Editing a nanobody against a Streptomyces transcriptional regulator

The target is a transcriptional regulator from an unclassified Streptomyces, possibly a single domain of it: MQRLLDAWSPRPGYIRDRHWNFTDINEAARIVFGYGDSDHNCMVSFFTNVRYRVLQRHWADTAPDVIAGFRADAARYPEDPGFDRIAEELAQSSPEFAGLWDRHDVAEHTSAVKAVYHPEAGTLVFDATLLPLPELPGHHLILHNPRPSTDTQERLEQLMGTHSLVVSHPG

The starting nanobody, numbered sequentially along its chain, is: QVQLQESGGGLVQAGGSLRLSCVASGRTISDLLNVWFRQAPGKERKFVAAISPGGTFYAESVKGRFTISRDNAKNTVHLQMNSLKPEDTAVYYCHSPDLRTDEQYWGKGTQVTVSS

Predicted structure:
């Protein structure tokens, strides 16, 4: 799976398990969204990754949809305590999450527009597609395609070209 | 016609403080992303800080010393710069990207010079 995601470059992609833990993330997703070694779960990172939270388009308006999606996935596994455990831990550290989680909204989504600001590349706008993986029940592949009506493809290629050449030691 | 105008730059000794302002016209800045960049002579423009409804985010080199804030009544973004160092010397730019489109709005910049 990591080889498939690396071949998707320069476009961002990642795989998450049934509890939304990241199982695989390509370099483009790390650079574009600011995911680092402390980012282990897609829902948790949405609320706690400060760079992602601040630089994402309409974060406050999107947050209810993220929670509703997680709750929809939880509903498919009603006897799995892992979903409530993740939600309870996040609610203790995020008042925004706790307030939204208490609404009990449920919604399913298969695609979305994702717009983020990158400090080096500027505005990047993607069409995000969510694909279930039949051979890994509960896992989803999330693929991001630059939106054609924007400069995103060119900006992304330039950004990834710069970072792919950074393999050096001081000196 | 969106315009951004920075002010508050100047000459200050190391360890001192300055407060930059960016006044927006032709666009309401509340609930939007607003960013400060800086450019030292002969160097590329670098991210300093950002503010949006999601909170605030800082470059590591300024974290703990600089504070970005917004005054919605005056349609103004501020950058409070404390404990200034000579390496903070740069032209500081206000930036307001439109995350729905490719439109980019930049101010003309304000010079900050920190002497040792």
């Amino acid at each position: 799976m990591q080889r498939l995601l690396d071949a998707w470059s320069p476009r961002p992609g990642y795989i998450r398990d049934r509890h939304w833990n990241f199982t695989d993330i390509n370099e483009a997703a790390r650079i574009v969204f600011g995911y680092g070694d402390s980012d282990h779960n897609c829902m948790v990172s949405f609320f706690t990754n400060v760079r992602y939270r601040v630089l994402q388009r309409h974060w406050a308006d999107t947050a209810p949809d993220v929670i509703a999606g997680f709750r929809a996935d939880a509903a498919r596994y009603p006897e799995d305590p892992g979903f409530d455990r993740i939600a309870e831990e996040l609610a203790q550290s995020s008042p925004e999450f706790a307030g939204l989680w208490d609404r009990h909204d449920v919604a399913e989504h298969t695609s979305a527009v994702k717009a983020v600001y990158h400090p080096e590349a500027g505005t990047l706008v993607f069409d995000a597609t969510l694909l279930p993986l039949p051979e890994l029940p509960g896992h989803h592949l999330i693929l991001h395609n630059p939106r054609p009506s924007t400069d995103t493809q060119e900006r992304l290629e330039q950004l990834m070209g710069t970072h792919s050449l950074v393999v050096s030691h001081p000196g | 016609q969106v315009q951004l105008q920075e002010s508050g730059g100047g000459l200050v000794q190391a360890g001192g403080s300055l407060r930059l302002s960016c006044v927006a016209s032709g666009r309401t800045i509340s609930d939007l992303l607003n960013v400060w960049f800086r450019q030292a002579p002969g160097k590329e423009r670098k991210f300093v800080a950002a503010i949006s409804p999601g909170g605030t985010f800082y470059a590591e080199s300024v974290k703990g010393r600089f504070t970005i804030s917004r005054d919605n009544a005056k349609n103004t973004v501020h950058l409070q710069m404390n404990s200034l160092k000579p390496e903070d010397t740069a032209v500081y730019y206000c930036h307001s990207p439109d995350l729905r489109t490719d439109e980019q709005y930049w101010g003309k910049g304000t010079q900050v010079t920190v002497s040792s």

All structures and binding effects described here are computed predictions, and none has been measured.

Problem: What do p.Leu33Thr in CDR1 and p.Thr56Ile in CDR2 do to the binder?

Solution: The mutant scores far below the starting design, our reference until something outscores it. Leu33 rests against target Leu55 and Tyr117, whereas the shorter, polar threonine only grazes target Val54. Position 56 stays peripheral, so lost hydrophobic packing is a likely cause, though neither edit is tested alone.

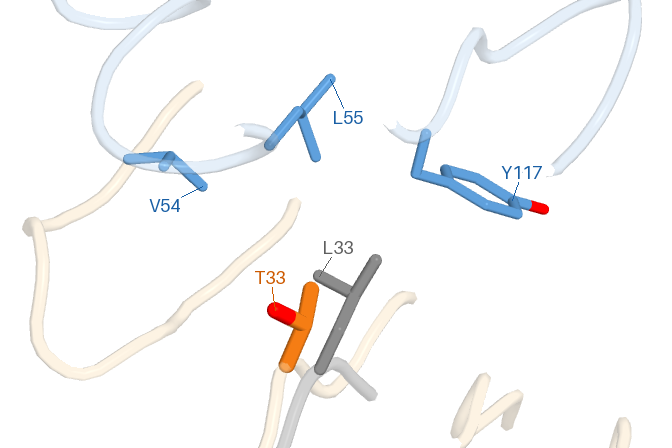
The p.Leu33Thr edit, with the old side chain gray, the new one orange, and target Val54, Leu55 and Tyr117 blue. Dashes in these pictures mark polar contacts in a single prediction; a bond that most other predictions lack is treated as absent in the text.

Problem: How about p.Val35Phe in CDR1 with p.Asp102Ser in CDR3?

Solution: By the model, binding is far less likely, and no reliable pose emerges. Phenylalanine may crowd target Tyr117, which Val35 only brushes, or serine may give up Asp102's contacts with target Thr150 and Asp151.

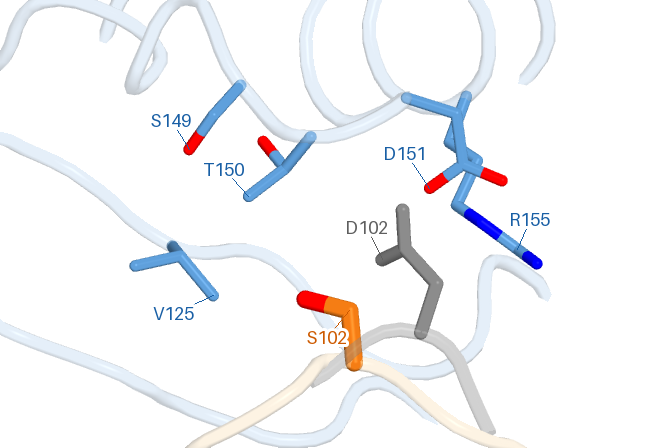
The p.Asp102Ser edit beside target Thr150, Asp151 and Arg155.

Problem: What follows from p.Ser52Asn in CDR2?

Solution: It scores far below the reference. Like serine, asparagine hydrogen-bonds to the backbone of target Val54, but the binder shifts and its His95 stops packing against target Tyr117. The longer side chain may keep that bond only by displacing the binder.

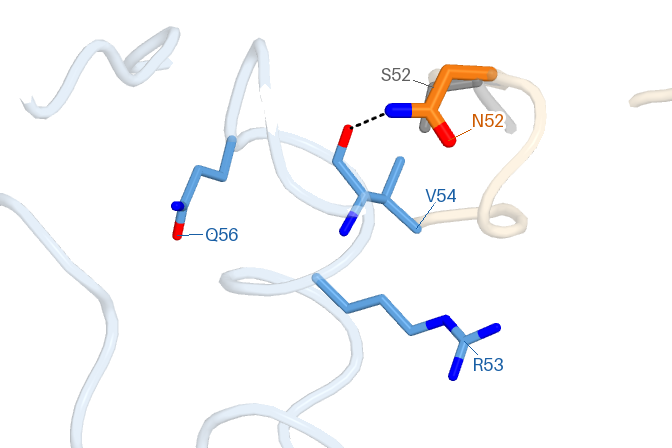
The p.Ser52Asn edit beside target Arg53, Val54 and Gln56.

Problem: What happens with p.Phe57Leu in CDR2 and p.Leu99Trp in CDR3?

Solution: This mutant is more likely to bind, by the model, and becomes the reference. Leu57 keeps phenylalanine's contacts with target Val50, Arg51, Val54 and Leu55. Trp99 still meets target Arg57, Tyr117 and Thr123, and its broad ring also reaches the target strand at Ala115 and Val116. That extra coverage plausibly helps, although either edit could contribute.

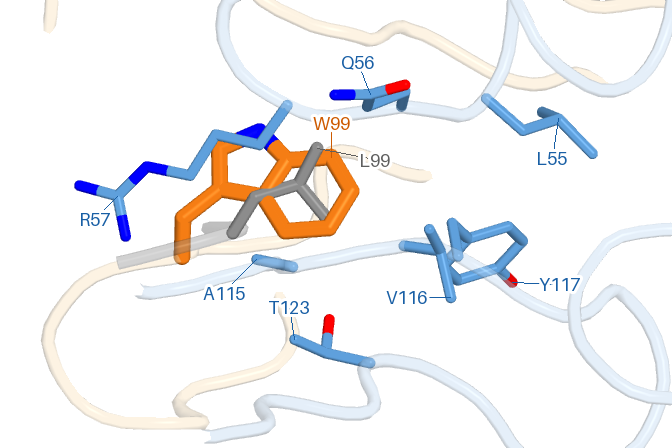
The p.Leu99Trp edit with target Arg57, Ala115, Val116, Tyr117 and Thr123.

Problem: Where does pairing p.Ser52Asn with p.Asp102Ile lead?

Solution: The pair scores below the reference. Asn52 keeps the bond to target Val54, while Ile102 loses aspartate's faint contacts with target Thr123 and Arg155. Elsewhere, binder Pro97 gains a backbone hydrogen bond to target Arg57, and binder Leu57 leaves target Val50.

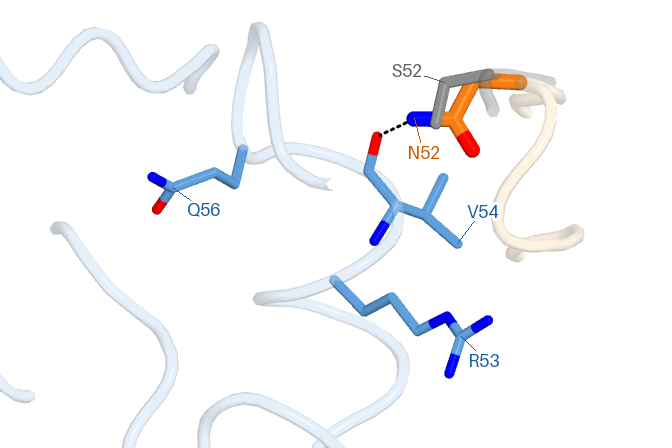
The p.Ser52Asn edit near target Arg53, Val54 and Gln56.

Problem: And p.Asp102Ile alone?

Solution: The model makes it far less likely to bind. Isoleucine settles against target Thr150 and the pose moves. Removing a negative charge near target Arg155 may hurt, but the contacts do not explain why this edit fares worse alone than paired.

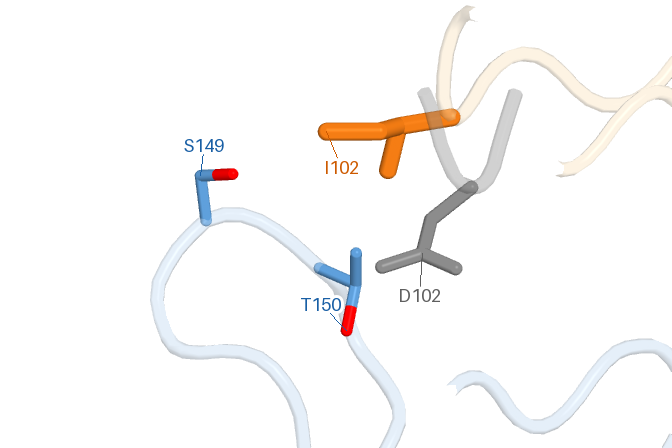
The p.Asp102Ile edit near target Ser149 and Thr150, with the old binder overlaid on the new pose.

Problem: What comes of p.Ser52Ile with p.Asp102Tyr?

Solution: The mutant scores far below the reference and cannot be placed with confidence. Isoleucine lacks the hydroxyl that serine offers target Val54, and tyrosine replaces a charge with bulk. Either could be responsible.

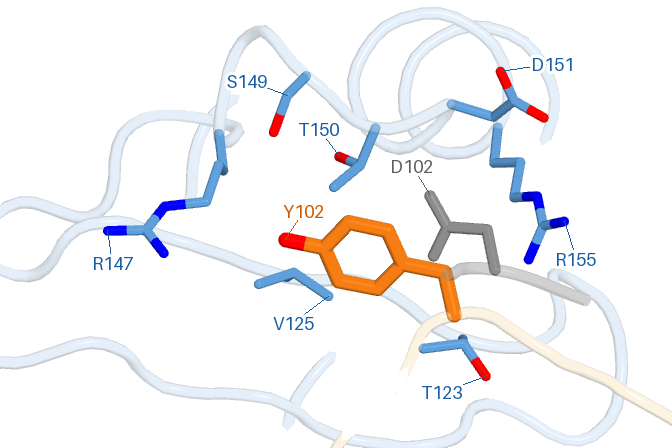
The p.Asp102Tyr edit overlaid on the reference pose, near target Thr123, Thr150, Asp151 and Arg155.

Problem: How does p.Asp98Asn in CDR3 fare?

Solution: Binding becomes far less likely, by the model, with no dependable pose. Asp98 only skims target Thr123, so direct contacts explain little. Its charge may help shape the loop.

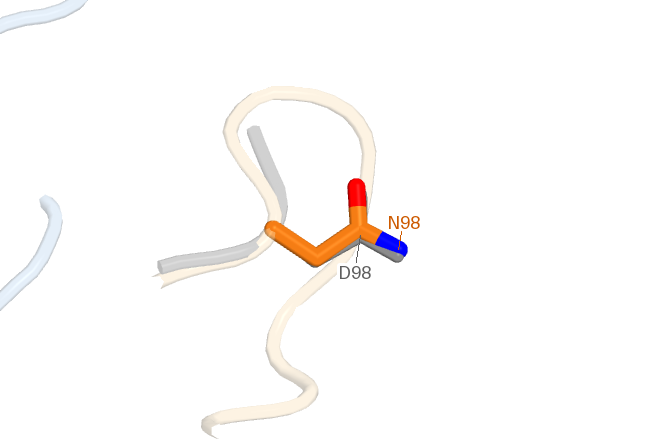
The p.Asp98Asn edit overlaid on the reference pose, with no target residue close enough to draw.

Problem: What about p.Ala50Ile in CDR2 with p.Trp99Asp?

Solution: It scores about level with the reference, and neither edit is kept. Asp99 gives up tryptophan's strand contacts but stays against target Arg57 and hydrogen-bonds to target His58. Ile50 presses against target Val54, Leu55 and Tyr117, where alanine hardly reaches. Binder Pro97 and Leu33 gain contacts with target Arg57, while binder Phe37 and Leu57 lose target Tyr117 and Val50, respectively. Gains and losses may cancel.

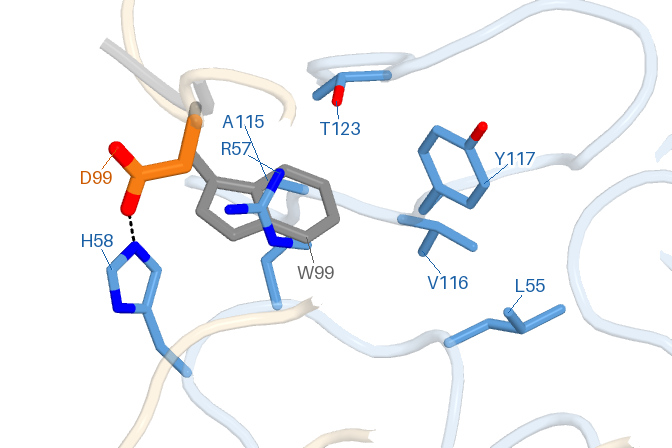
The p.Trp99Asp edit with target Arg57, His58, Ala115 and Tyr117.

Problem: What does p.Gly55Asp do in CDR2?

Solution: It scores far below the reference, leaving the pose uncertain. Gly55 lightly touches target Val54, and aspartate may crowd that hydrophobic residue or strain a turn that suits glycine.

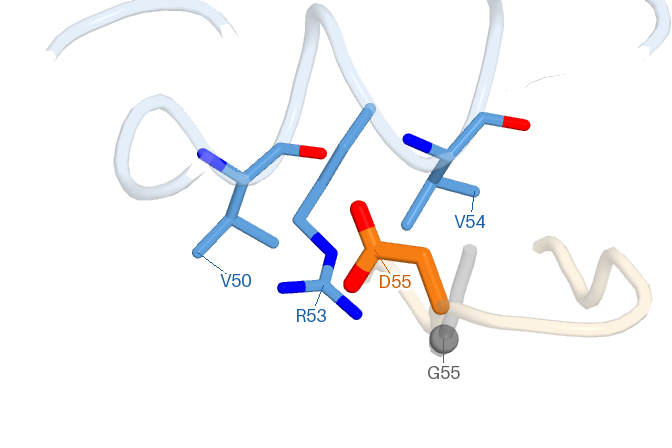
The p.Gly55Asp edit overlaid on the reference pose, near target Val50, Arg53 and Val54.

Problem: What if CDR2 takes p.Ser52Arg and p.Pro53Leu?

Solution: By the model, this mutant is far less likely to bind. Arg52 leaves target Val54 to bond with the backbone of target Gln56 and lie against Arg57 beside it. Leu53 loses proline's slight contact with target Ala60, and may also loosen the loop.

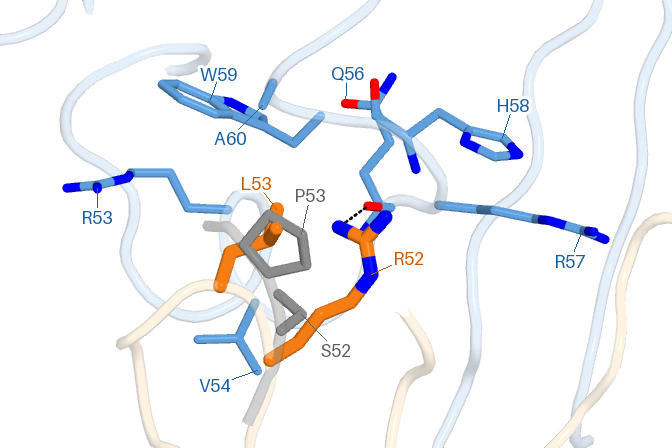
The p.Ser52Arg and p.Pro53Leu edits with target Val54, Gln56, Arg57 and Ala60.

Problem: How does p.Leu57Trp compare?

Solution: It scores far below the reference, with no trustworthy placement. Leucine and phenylalanine both fit the target helix around Val50, Arg51, Val54 and Leu55, so tryptophan is probably too large.

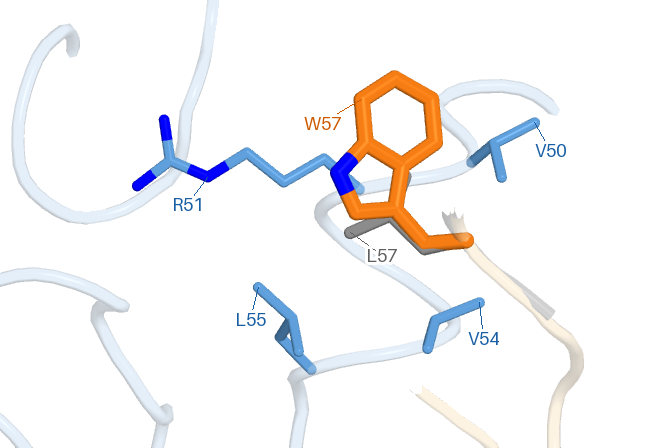
The p.Leu57Trp edit overlaid on the reference pose, near target Val50, Arg51, Val54 and Leu55.

Problem: What results from p.Ala50Gln with p.Ser52Tyr?

Solution: The model finds binding far less likely and settles on no clear pose. Both edits enlarge small residues facing target Val54, which suggests crowding. Position 50 has room for isoleucine, however, so glutamine's polarity may matter more than its size.

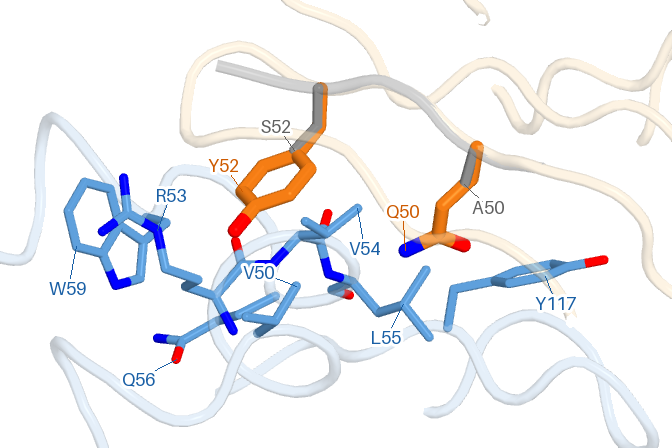
The p.Ala50Gln and p.Ser52Tyr edits overlaid on the reference pose, near target Val54, Leu55 and Tyr117.

Problem: And p.Gly54Arg in CDR2 with p.Asp98Asn?

Solution: This mutant scores far below the reference and has no reliable pose. Binder Gly54 bonds through its backbone to target Arg53, which another arginine might repel. Yet p.Asp98Asn causes a large drop alone, so we cannot blame the arginine.

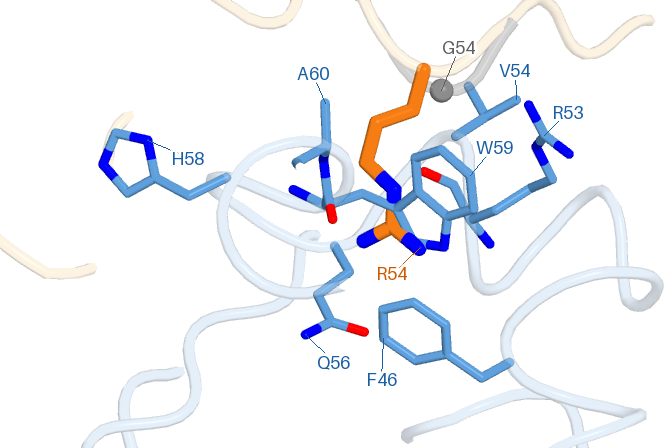
The p.Gly54Arg edit overlaid on the reference pose, near target Arg53 and Trp59.

Problem: What do p.Ser52Arg and, in CDR3, p.Arg100Lys bring?

Solution: The pair is far less likely to bind, by the model. Arg52 hydrogen-bonds to the target backbone at Val54, Gln56 and Arg57, while position 100 makes no lasting contact before or after. The contacts do not explain the drop, though fitting a long, charged side chain here may cost more than its bonds repay.

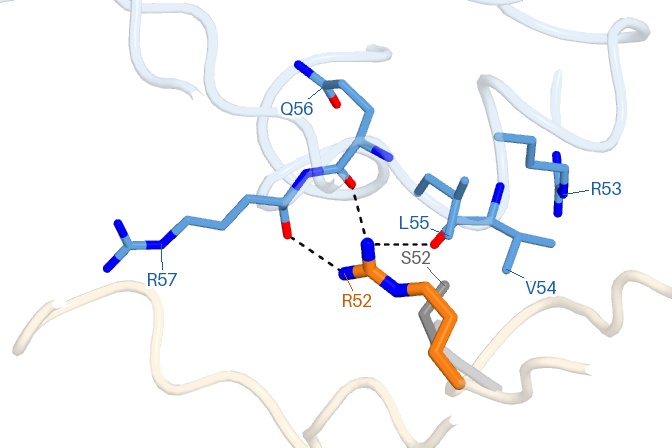
The p.Ser52Arg edit with target Val54, Gln56 and Arg57.

Problem: How do p.Gly54Asp and, in CDR3, p.Gln104Glu fare?

Solution: The mutant scores above the reference and replaces it. Asp54 keeps the backbone bond to target Arg53 and adds packing against target Trp59. Glu104 turns a glancing contact with target Arg155 into a salt bridge, though binder Ser52 loses its packing against target Val54. Both edits put acids near target arginines, a plausible benefit that we cannot assign to either alone.

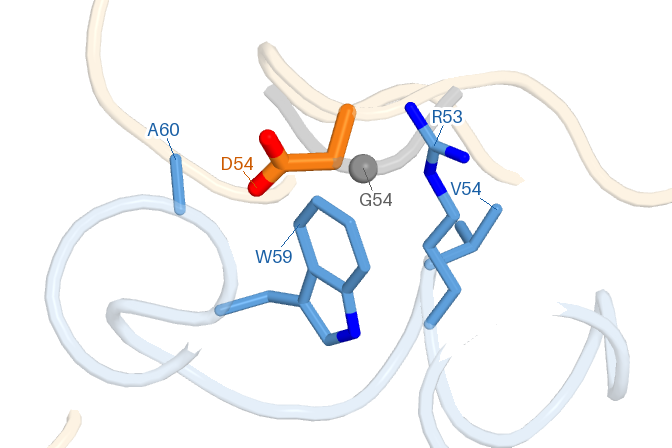
The p.Gly54Asp edit with target Arg53, Val54, Trp59 and Ala60.

Problem: What is the effect of p.Asp98His?

Solution: It scores far below the reference, and the pose is unresolved. Asp98 has no stable target contact here. Since asparagine also fares badly, a role within the binder's own loop seems likely.

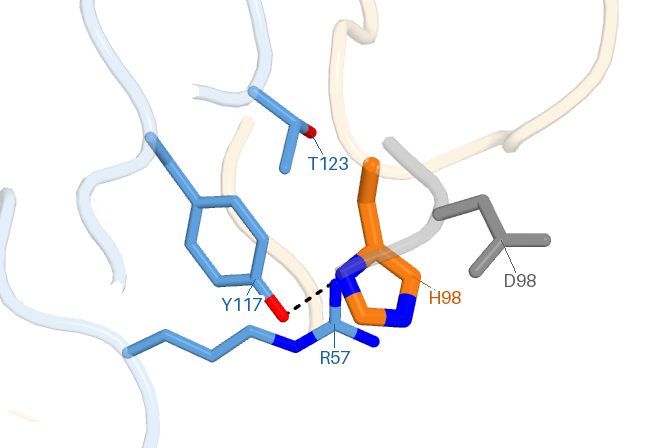
The p.Asp98His edit with target Arg57, Tyr117 and Thr123.

Problem: What happens with p.Arg100Asp?

Solution: By the model, the mutant is more likely to bind, and it becomes the reference. Arg100 has no steady target partner, whereas Asp100 just reaches target Arg57. The charge reversal probably suits that positive neighbor, even though binder Asp102 now approaches the like charge of target Asp151.

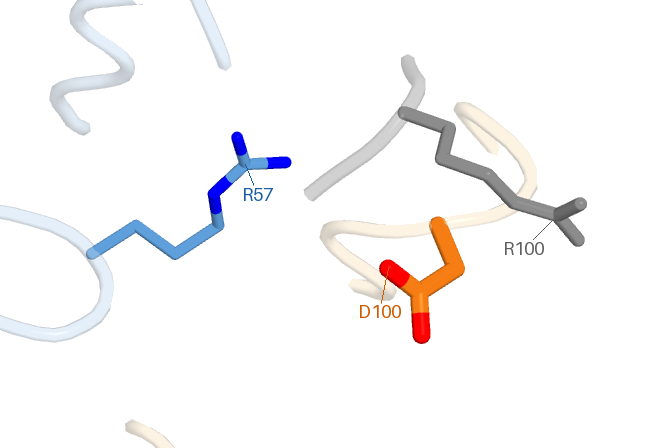
The p.Arg100Asp edit beside target Arg57.

The best design carries p.Gly54Asp, p.Phe57Leu, p.Leu99Trp, p.Arg100Asp and p.Gln104Glu. It scores far above the start and has a confidently predicted interface: QVQLQESGGGLVQAGGSLRLSCVASGRTISDLLNVWFRQAPGKERKFVAAISPDGTLYAESVKGRFTISRDNAKNTVHLQMNSLKPEDTAVYYCHSPDWDTDEEYWGKGTQVTVSS

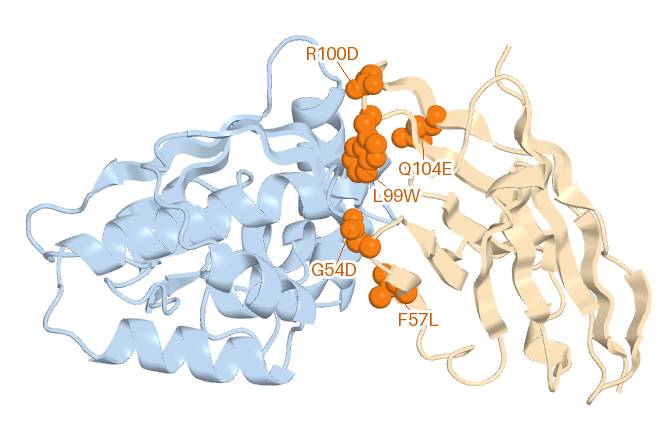
The final complex, with the target pale blue, the binder pale orange and the changed side chains as orange spheres.

What does this target want from a binder? The predictions favor a hydrophobic core around target Leu55, Tyr117 and Pro119, supplied by binder Leu33, Pro97 and framework Phe37 and Phe47, with binder His95 hydrogen-bonding to the tyrosine. Alongside it, they favor binder Leu57 on the target helix and Trp99 across the strands, although Ile50 with Asp99 does about as well where tested.

Around that core, the predictions favor acids: binder Asp54 near target Arg53, Asp100 near target Arg57, and Asp102 and Glu104, both salt-bridged to target Arg155 in the best design. They also favor keeping the binder's small Ser52 for its bond to the target backbone, along with Gly55 and Asp98, despite their scant contacts. They disfavor larger residues at binder position 52, aspartate at 55, tryptophan at 57, and removing the acid at 98 or 102.